# A minibinder against a Bacteroidota THUMP domain protein

The binder covers a largely hydrophobic surface of helices and serine-containing loops on its target, a THUMP domain-containing protein from unclassified Bacteroidota. All structures and binding effects described here are computed predictions, with no laboratory measurement behind them.

Target sequence: MKSVAFSSFYIKQLIKHYGSATLIDVLHSPFVFKLYNDCIKKNSNISLLEFIPQSSGYINKRIETILAKCIAQFPHSIHTDCIKEITPGVPFILKVTKNSSLKELNDVLLTAHNDSVCILRNMYHSPESAEYWNKVKKLESVTASVDLLFVGFVFVRKEQRKQEFRLRLF

Starting binder, with 73 residues and three helices: SEIEDDIEQLYLMLVVALDQGDRDLFAEIAEALDYLINIKEEGDEDDEDTQYRIAYARRRIQELVEKLKESAQ

Co-folded model of the target and the binder:
């Protein structure tokens, strides 16, 4: 399991992310609204300030909890980090790695089942990874993207128009 | 690693400072975070000078935690 990769670049991205993150836009996407309520929304009342002394691995644990809820709730026949295992029309969860080309990813997404999802981690570790994330969000087949700063989701939901969502992880 | 734990702590502290609206404290935390990331990228953790710099950063973290608690009142 890869740990969260921290870098100075994240400081700038954190400011941008928290300055523009909003829940208002999810009201216009029943799918993203359900995703937020079922998988992303915090259930804990613990103040982040009180948790700081015990924070080792907190971000990764938060991400793994969200991912476990997504895996449990989204229909899928394939759960893989190997894009070659994807079968057209079969719902999948794909953990996107740096080895996946944009062309290859776009080709897979053009024939993806409506319930399929791609998951990216550490998108803002470097300017290069942030550019890749930005290009993935802009693929024509992607109709919803959810940016939590340290983890991102892209979907091909045919029932909605293209929209990018920026939400708080914590 | 211990230094990565310190870095994560500082990131969480940045979020707290943002939620409190304390721009000066946010800047202090961001500076400490940048300082510690540079140590991790440049330093040999077995080196005595690197260990001194890490210890300085940890004292700074403790000071900033106390400032965050005061700002929360």
């Amino acid at each position: 399991m890869k740990s969260v990769a921290f870098s100075s670049f994240y400081i700038k991205q954190l400011i941008k992310h928290y300055g523009s993150a909003t829940l208002i836009d999810v009201l216009h996407s029943p799918f993203v609204f359900k995703l937020y309520n079922d998988c992303i929304k915090k259930n804990s009342n613990i103040s982040l300030l009180e948790f700081i002394p015990q924070s080792s691995g907190y971000i990764n644990k938060r991400i793994e909890t969200i991912l476990a809820k997504c895996i449990a709730q989204f229909p899928h026949s394939i759960h893989t980090d190997c894009i070659k295992e994807i079968t057209p029309g079969v719902p999948f969860i794909l953990k996107v790695t740096k080895n996946s080309s944009l062309k290859e990813l776009n080709d897979v997404l053009l024939t993806a089942h409506n319930d399929s999802v791609c998951i990216l981690r550490n998108m803002y570790h470097s300017p290069e990874s942030a550019e890749y994330w930005n290009k993935v969000k802009k693929l024509e087949s992607v109709t919803a993207s959810v940016d939590l700063l340290f983890v991102g989701f892209v979907f091909v939901r045919k029932e909605q128009r293209k929209q990018e969502f920026r939400l708080r992880l914590f | 690693s211990e230094i990565e734990d310190d870095i994560e702590q500082l990131y969480l502290m940045l979020v707290v400072a943002l939620d409190q609206g304390d721009r000066d404290l946010f800047a202090e935390i961001a500076e400490a975070l940048d300082y510690l990331i540079n140590i991790k990228e440049e330093g040999d953790e077995d080196d005595e000078d690197t260990q001194y710099r890490i210890a300085y950063a940890r004292r700074r973290i403790q000071e900033l935690v106390e400032k965050l608690k005061e700002s929360a009142q």

Each round mutates the parent, the best design so far, and is compared with it. Mutations are always in the binder.

## Helices 1 and 3

Round 1 puts asparagine in place of Glu8 and arginine in place of Met13, and the predicted interaction is far weaker than the parent's. Glu8 hydrogen-bonds to the backbone of target Gly57, Tyr58 and Ile59, while Met13 rests against target Ile52. The variant cannot be placed reliably. Asparagine may fall short of that backbone, and arginine brings charge to a nonpolar contact, but the effects are not separated.

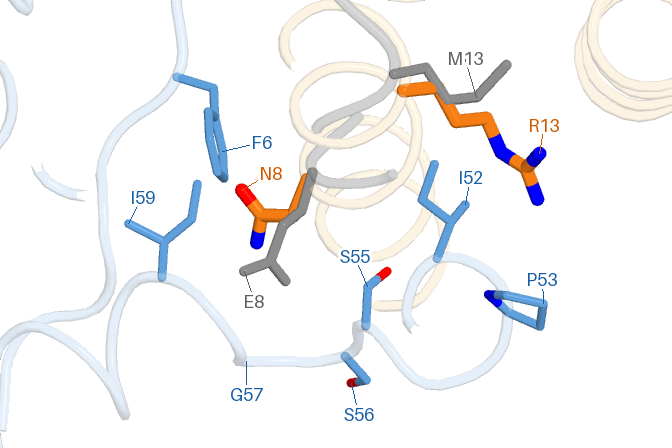
Asparagine in place of Glu8 and arginine in place of Met13, overlaid on the parent's pose, with old side chains gray, new ones orange and target residues, including Ile52, Gly57 and Ile59, blue. Dashes in these pictures mark polar contacts in a single prediction; some don't hold up in repeat predictions, and the text doesn't count them.

In round 2, given glutamate in place of Asp5 and serine in place of Asp19, predicted binding drops. The parent's Asp5 hydrogen-bonds to target Ser56, and its Asp19 forms a salt bridge with target Arg168. Serine cannot keep that charge pair, and glutamate may overreach, although without a dependable pose the cause stays open.

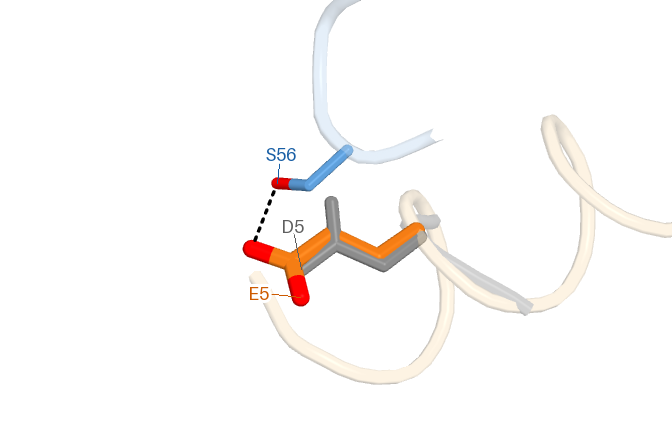
Glutamate in place of Asp5, beside target Ser56.

The round 3 variant, with isoleucine in place of Val16 and asparagine in place of Leu68, is modelled as a much weaker binder. Val16 lies against target Leu48 and Leu49, whereas Leu68 only grazes target Leu49 and Ile52. The new binding geometry is uncertain. Either extra bulk or added polarity beside this hydrophobic patch could be responsible.

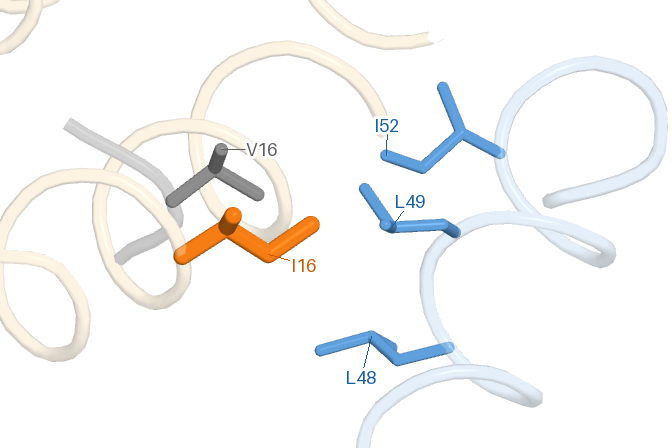
Isoleucine in place of Val16, with target Leu48, Leu49 and Ile52.

Round 4, with aspartate in place of Glu8 and lysine in place of Leu68, is a large downgrade to predicted binding. No trustworthy pose emerges. Aspartate keeps the charge but may be too short for Glu8's hydrogen bonds to the target backbone, while lysine adds charge where leucine skirts the hydrophobic patch.

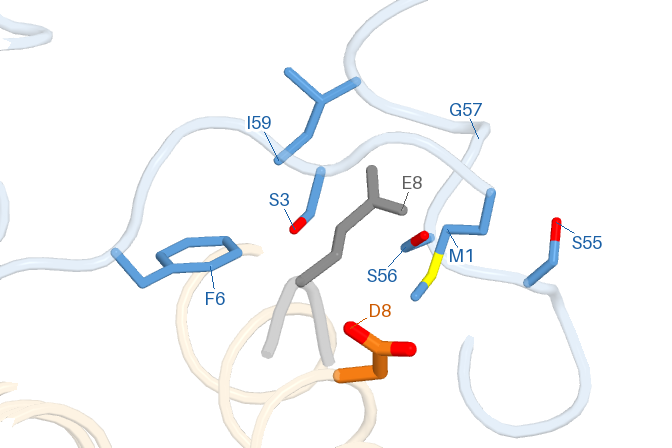
Aspartate in place of Glu8, near target Phe6, Gly57 and Ile59.

## Helix 1 along the target's aromatic residues

With methionine in place of Tyr11 in round 5, the target is predicted to be engaged better than by the parent. Met11 keeps tyrosine's contacts with target Phe6 and Leu14 and adds target Ile11 and Phe150. A flexible, nonpolar chain plausibly fits among these residues better than a rigid ring. Elsewhere, binder Leu14 gains target Ile15, and binder Leu12 loses target Ile59. This variant becomes the parent.

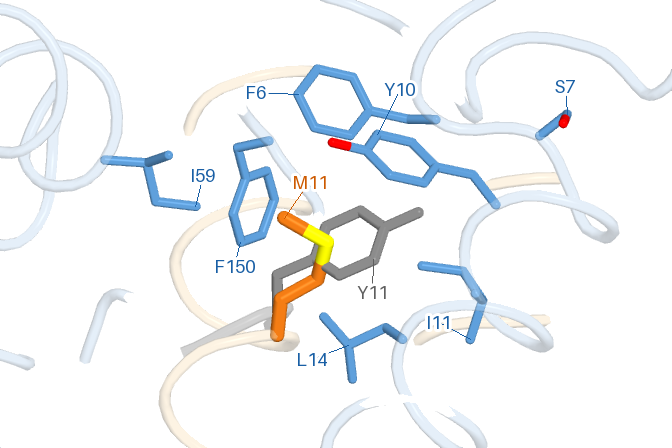
Methionine in place of Tyr11, among target Phe6, Ile11, Leu14 and Phe150.

The round 6 sequence, containing alanine in place of Leu18, is expected to bind far more tightly. Both side chains touch target Tyr18, so the smaller one may let the helix settle more comfortably. Consistent with this, binder Glu8 gains target Ser56, binder Met11 reaches target Ile59, and the backbone of binder Gln9 hydrogen-bonds to target Ser55, although some packing on target Phe6 and Phe170 is lost. Ala18 is carried forward.

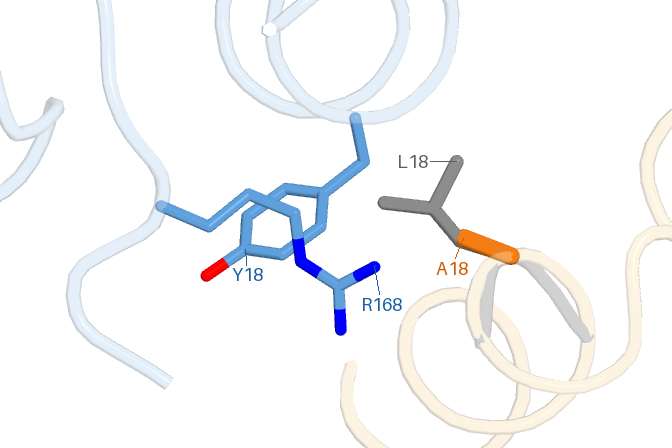
Alanine in place of Leu18, near target Tyr18 and Arg168, with the earlier binder overlaid on the new pose.

## Helices 2 and 3

Carrying arginine in place of Ala30 in round 7, the binder forms a far weaker predicted interaction. Alanine sits against target Ile15, and arginine touches both that residue and target Ile11. A long, charged chain probably suits this nonpolar spot poorly. Binder Glu8, Gln9 and Met11 also lose the contacts gained in round 6.

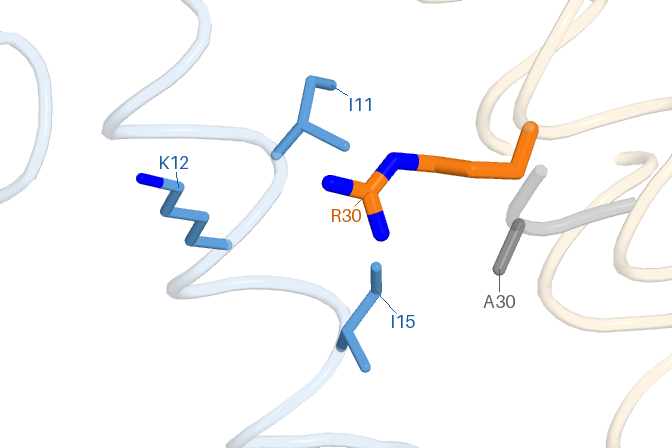
Arginine in place of Ala30, with target Ile11, Lys12 and Ile15.

In round 8, given arginine in place of Glu41, computed binding drops sharply. Glutamate lies against target Ser8, whereas arginine finds no lasting partner, and binder Leu12 loses target Phe51 and Ile52. The longer, oppositely charged chain may be unable to occupy glutamate's niche.

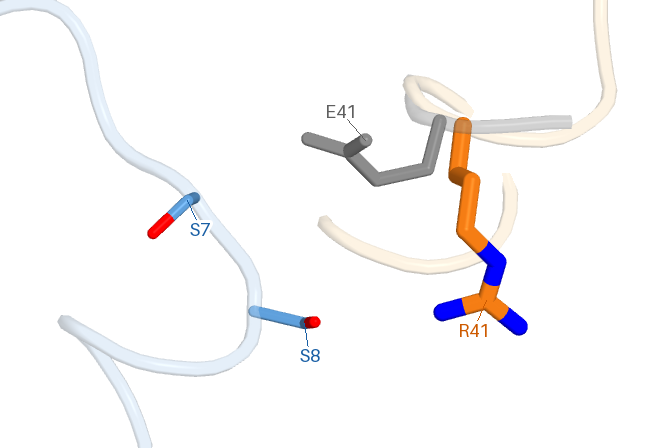
Arginine in place of Glu41, near target Ser7 and Ser8.

The round 9 variant, with aspartate in place of Leu68, appears a much weaker binder in the modelled complex. Leucine merely brushes target Leu49 and Ile52. Aspartate contacts target Leu48, which binder Leu12 no longer touches. Charge beside this patch may be costly, or leucine may support the binder's own fold.

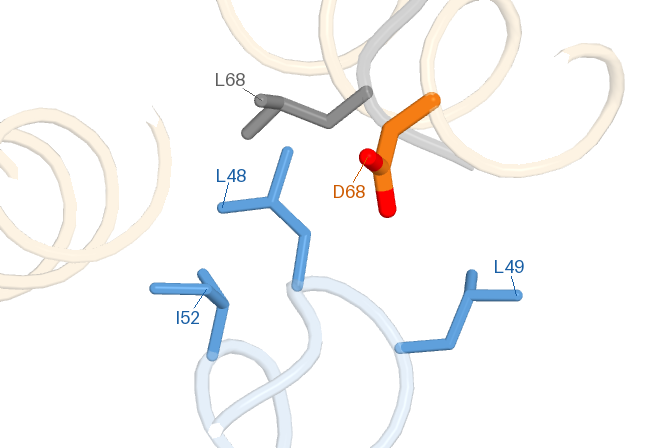
Aspartate in place of Leu68, with target Leu48, Leu49 and Ile52.

Round 10, with tyrosine in place of Lys40 and arginine in place of Lys69, is an upgrade to predicted binding. Lys40 scarcely reaches target Phe6, but Tyr40 lies across target Lys2, Ser3 and Phe6 and hydrogen-bonds to the Ser3 backbone. Tyrosine offers such a loop both a broad ring and a hydroxyl. Arg69 meets target Leu49, where the parent's lysine has no stable contact, so either mutation may contribute. Both enter the parent, despite loss of the salt bridge between binder Asp19 and target Arg168.

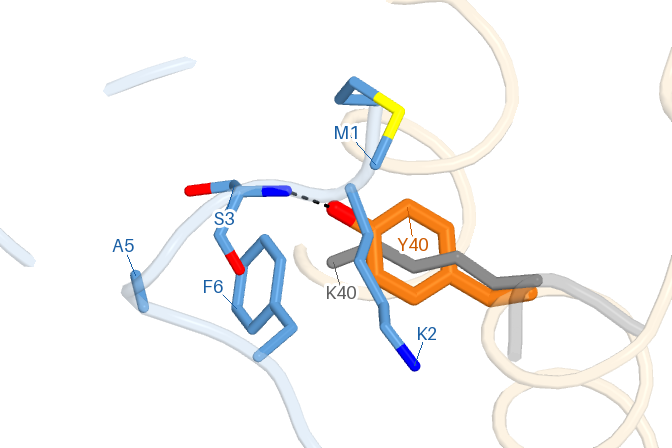
Tyrosine in place of Lys40, beside target Lys2, Ser3 and Phe6.

With lysine in place of Ala30 and leucine in place of Glu41 in round 11, predicted engagement is far worse than the parent's. The binder adopts a different pose, and position 30 trades packing against target Ile15 for a hydrogen bond to target Tyr18. The parent's Glu41 touches target Ser7 and Ser8, hydrogen-bonds to the Ser8 backbone, and bonds through its own backbone to target Lys2. Leucine, with no polar side chain, retains none of this.

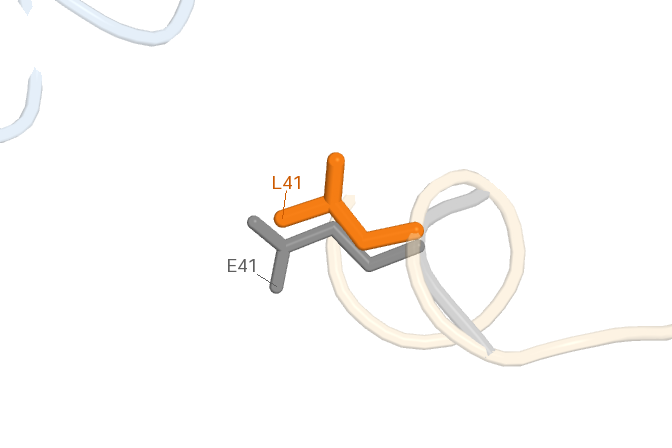
Leucine in place of Glu41, with the earlier binder overlaid on the new pose and no target residue near enough to draw.

The round 12 sequence, containing isoleucine in place of Phe26, is expected to bind far more loosely. Phenylalanine spans target Ile15, Tyr18 and Gly19, while isoleucine makes no persistent contact. Hydrophobicity alone seems insufficient without the ring's reach and flat face.

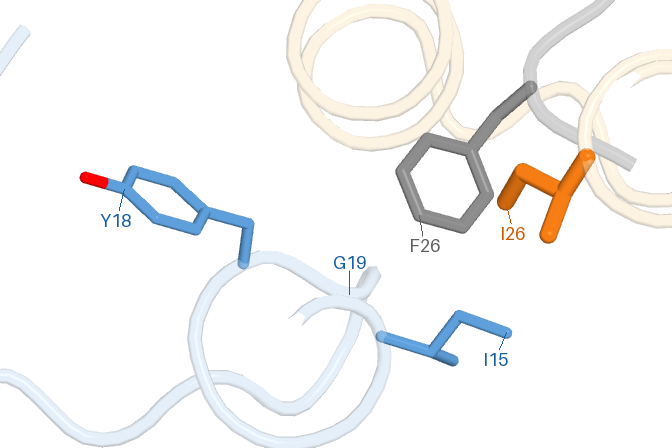
Isoleucine in place of Phe26, with target Ile15, Tyr18 and Gly19.

## The centre and rim of the interface

Carrying leucine in place of Met11 and tyrosine in place of Glu41 in round 13, the binder forms a far weaker computed interaction. Met11 nestles among target Phe6, Tyr10, Ile11, Leu14 and Ile59. Branched leucine may fit there poorly, or tyrosine may disrupt Glu41's hydrogen bonding, but the variant's placement is too uncertain to tell.

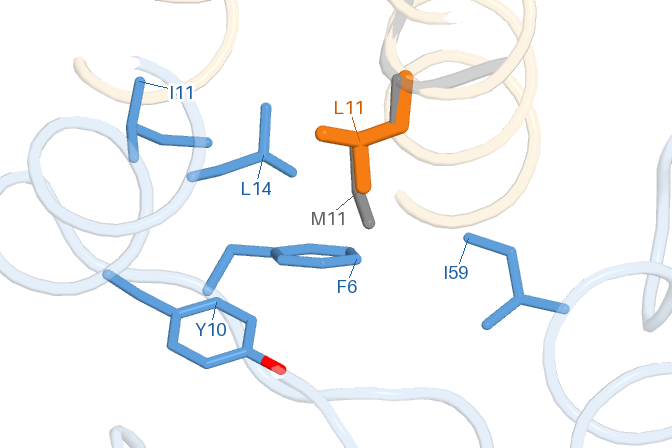
Leucine in place of Met11, among target Phe6, Tyr10, Ile11, Leu14 and Ile59.

In round 14, given lysine in place of Ala30 and tryptophan in place of Leu68, predicted binding falls steeply. No reliable pose is available to explain it. Lysine may crowd target Ile15 where alanine fits, and tryptophan may be too bulky for leucine's place near target Leu49 and Ile52.

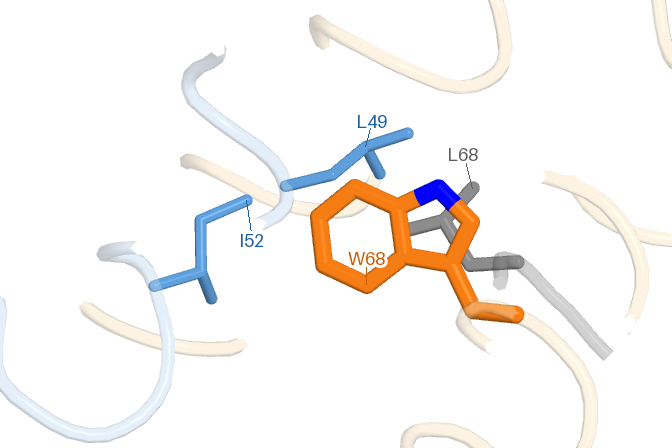
Tryptophan in place of Leu68, near target Leu49 and Ile52.

The round 15 variant, with lysine in place of Ile7 and arginine in place of Tyr40, is modelled as a far weaker binder. Lys7 still touches target Phe6, as isoleucine does, but Arg40 gives up tyrosine's packing and its hydrogen bond to target Ser3. That points toward position 40 without isolating it. New hydrogen bonds from binder Glu4, Asp5 and Glu8 apparently do not compensate.

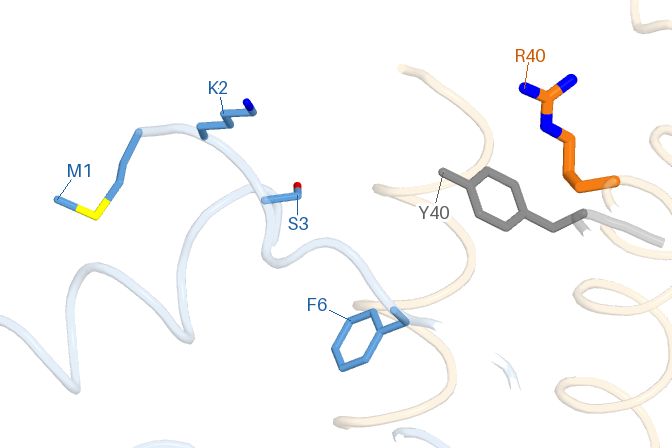
Arginine in place of Tyr40, with target Met1, Lys2, Ser3 and Phe6.

## The whole interface

The best design comes from round 10. It carries Met11, Ala18, Tyr40 and Arg69, has a confidently modelled interface, and is predicted to bind far better than the start.

Final sequence: SEIEDDIEQLMLMLVVAADQGDRDLFAEIAEALDYLINIYEEGDEDDEDTQYRIAYARRRIQELVEKLRESAQ

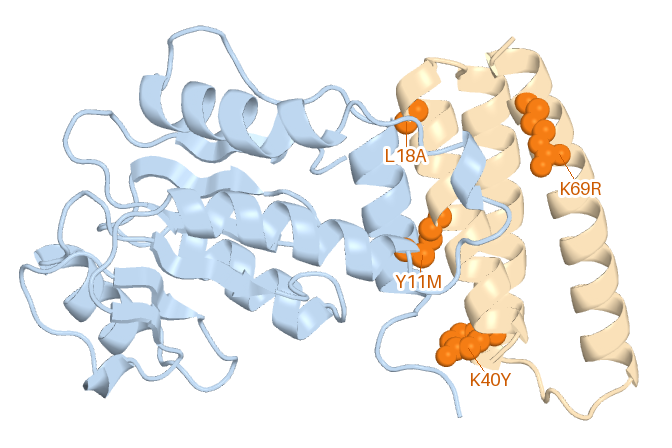
The final complex, with the target pale blue, the binder pale orange and side chains that differ from the start as orange spheres.

The predictions favor a nonpolar centre with closely matched side chains: flexible methionine at binder position 11, small alanines at 18 and 30, and an aromatic ring at 26. Binder Leu12 and Val16 cover the patch around target Leu48. At the rim, the favored design uses glutamates at 8 and 41 and tyrosine at 40 to hydrogen-bond to the target backbone, with arginine at 69 against target Leu49. The evidence for positions 8, 40 and 69 comes only from paired mutations.

The predictions disfavor long, charged chains at 30, charge reversal at 41, isoleucine at 26, and replacement of Leu68, however slight its contact with the target.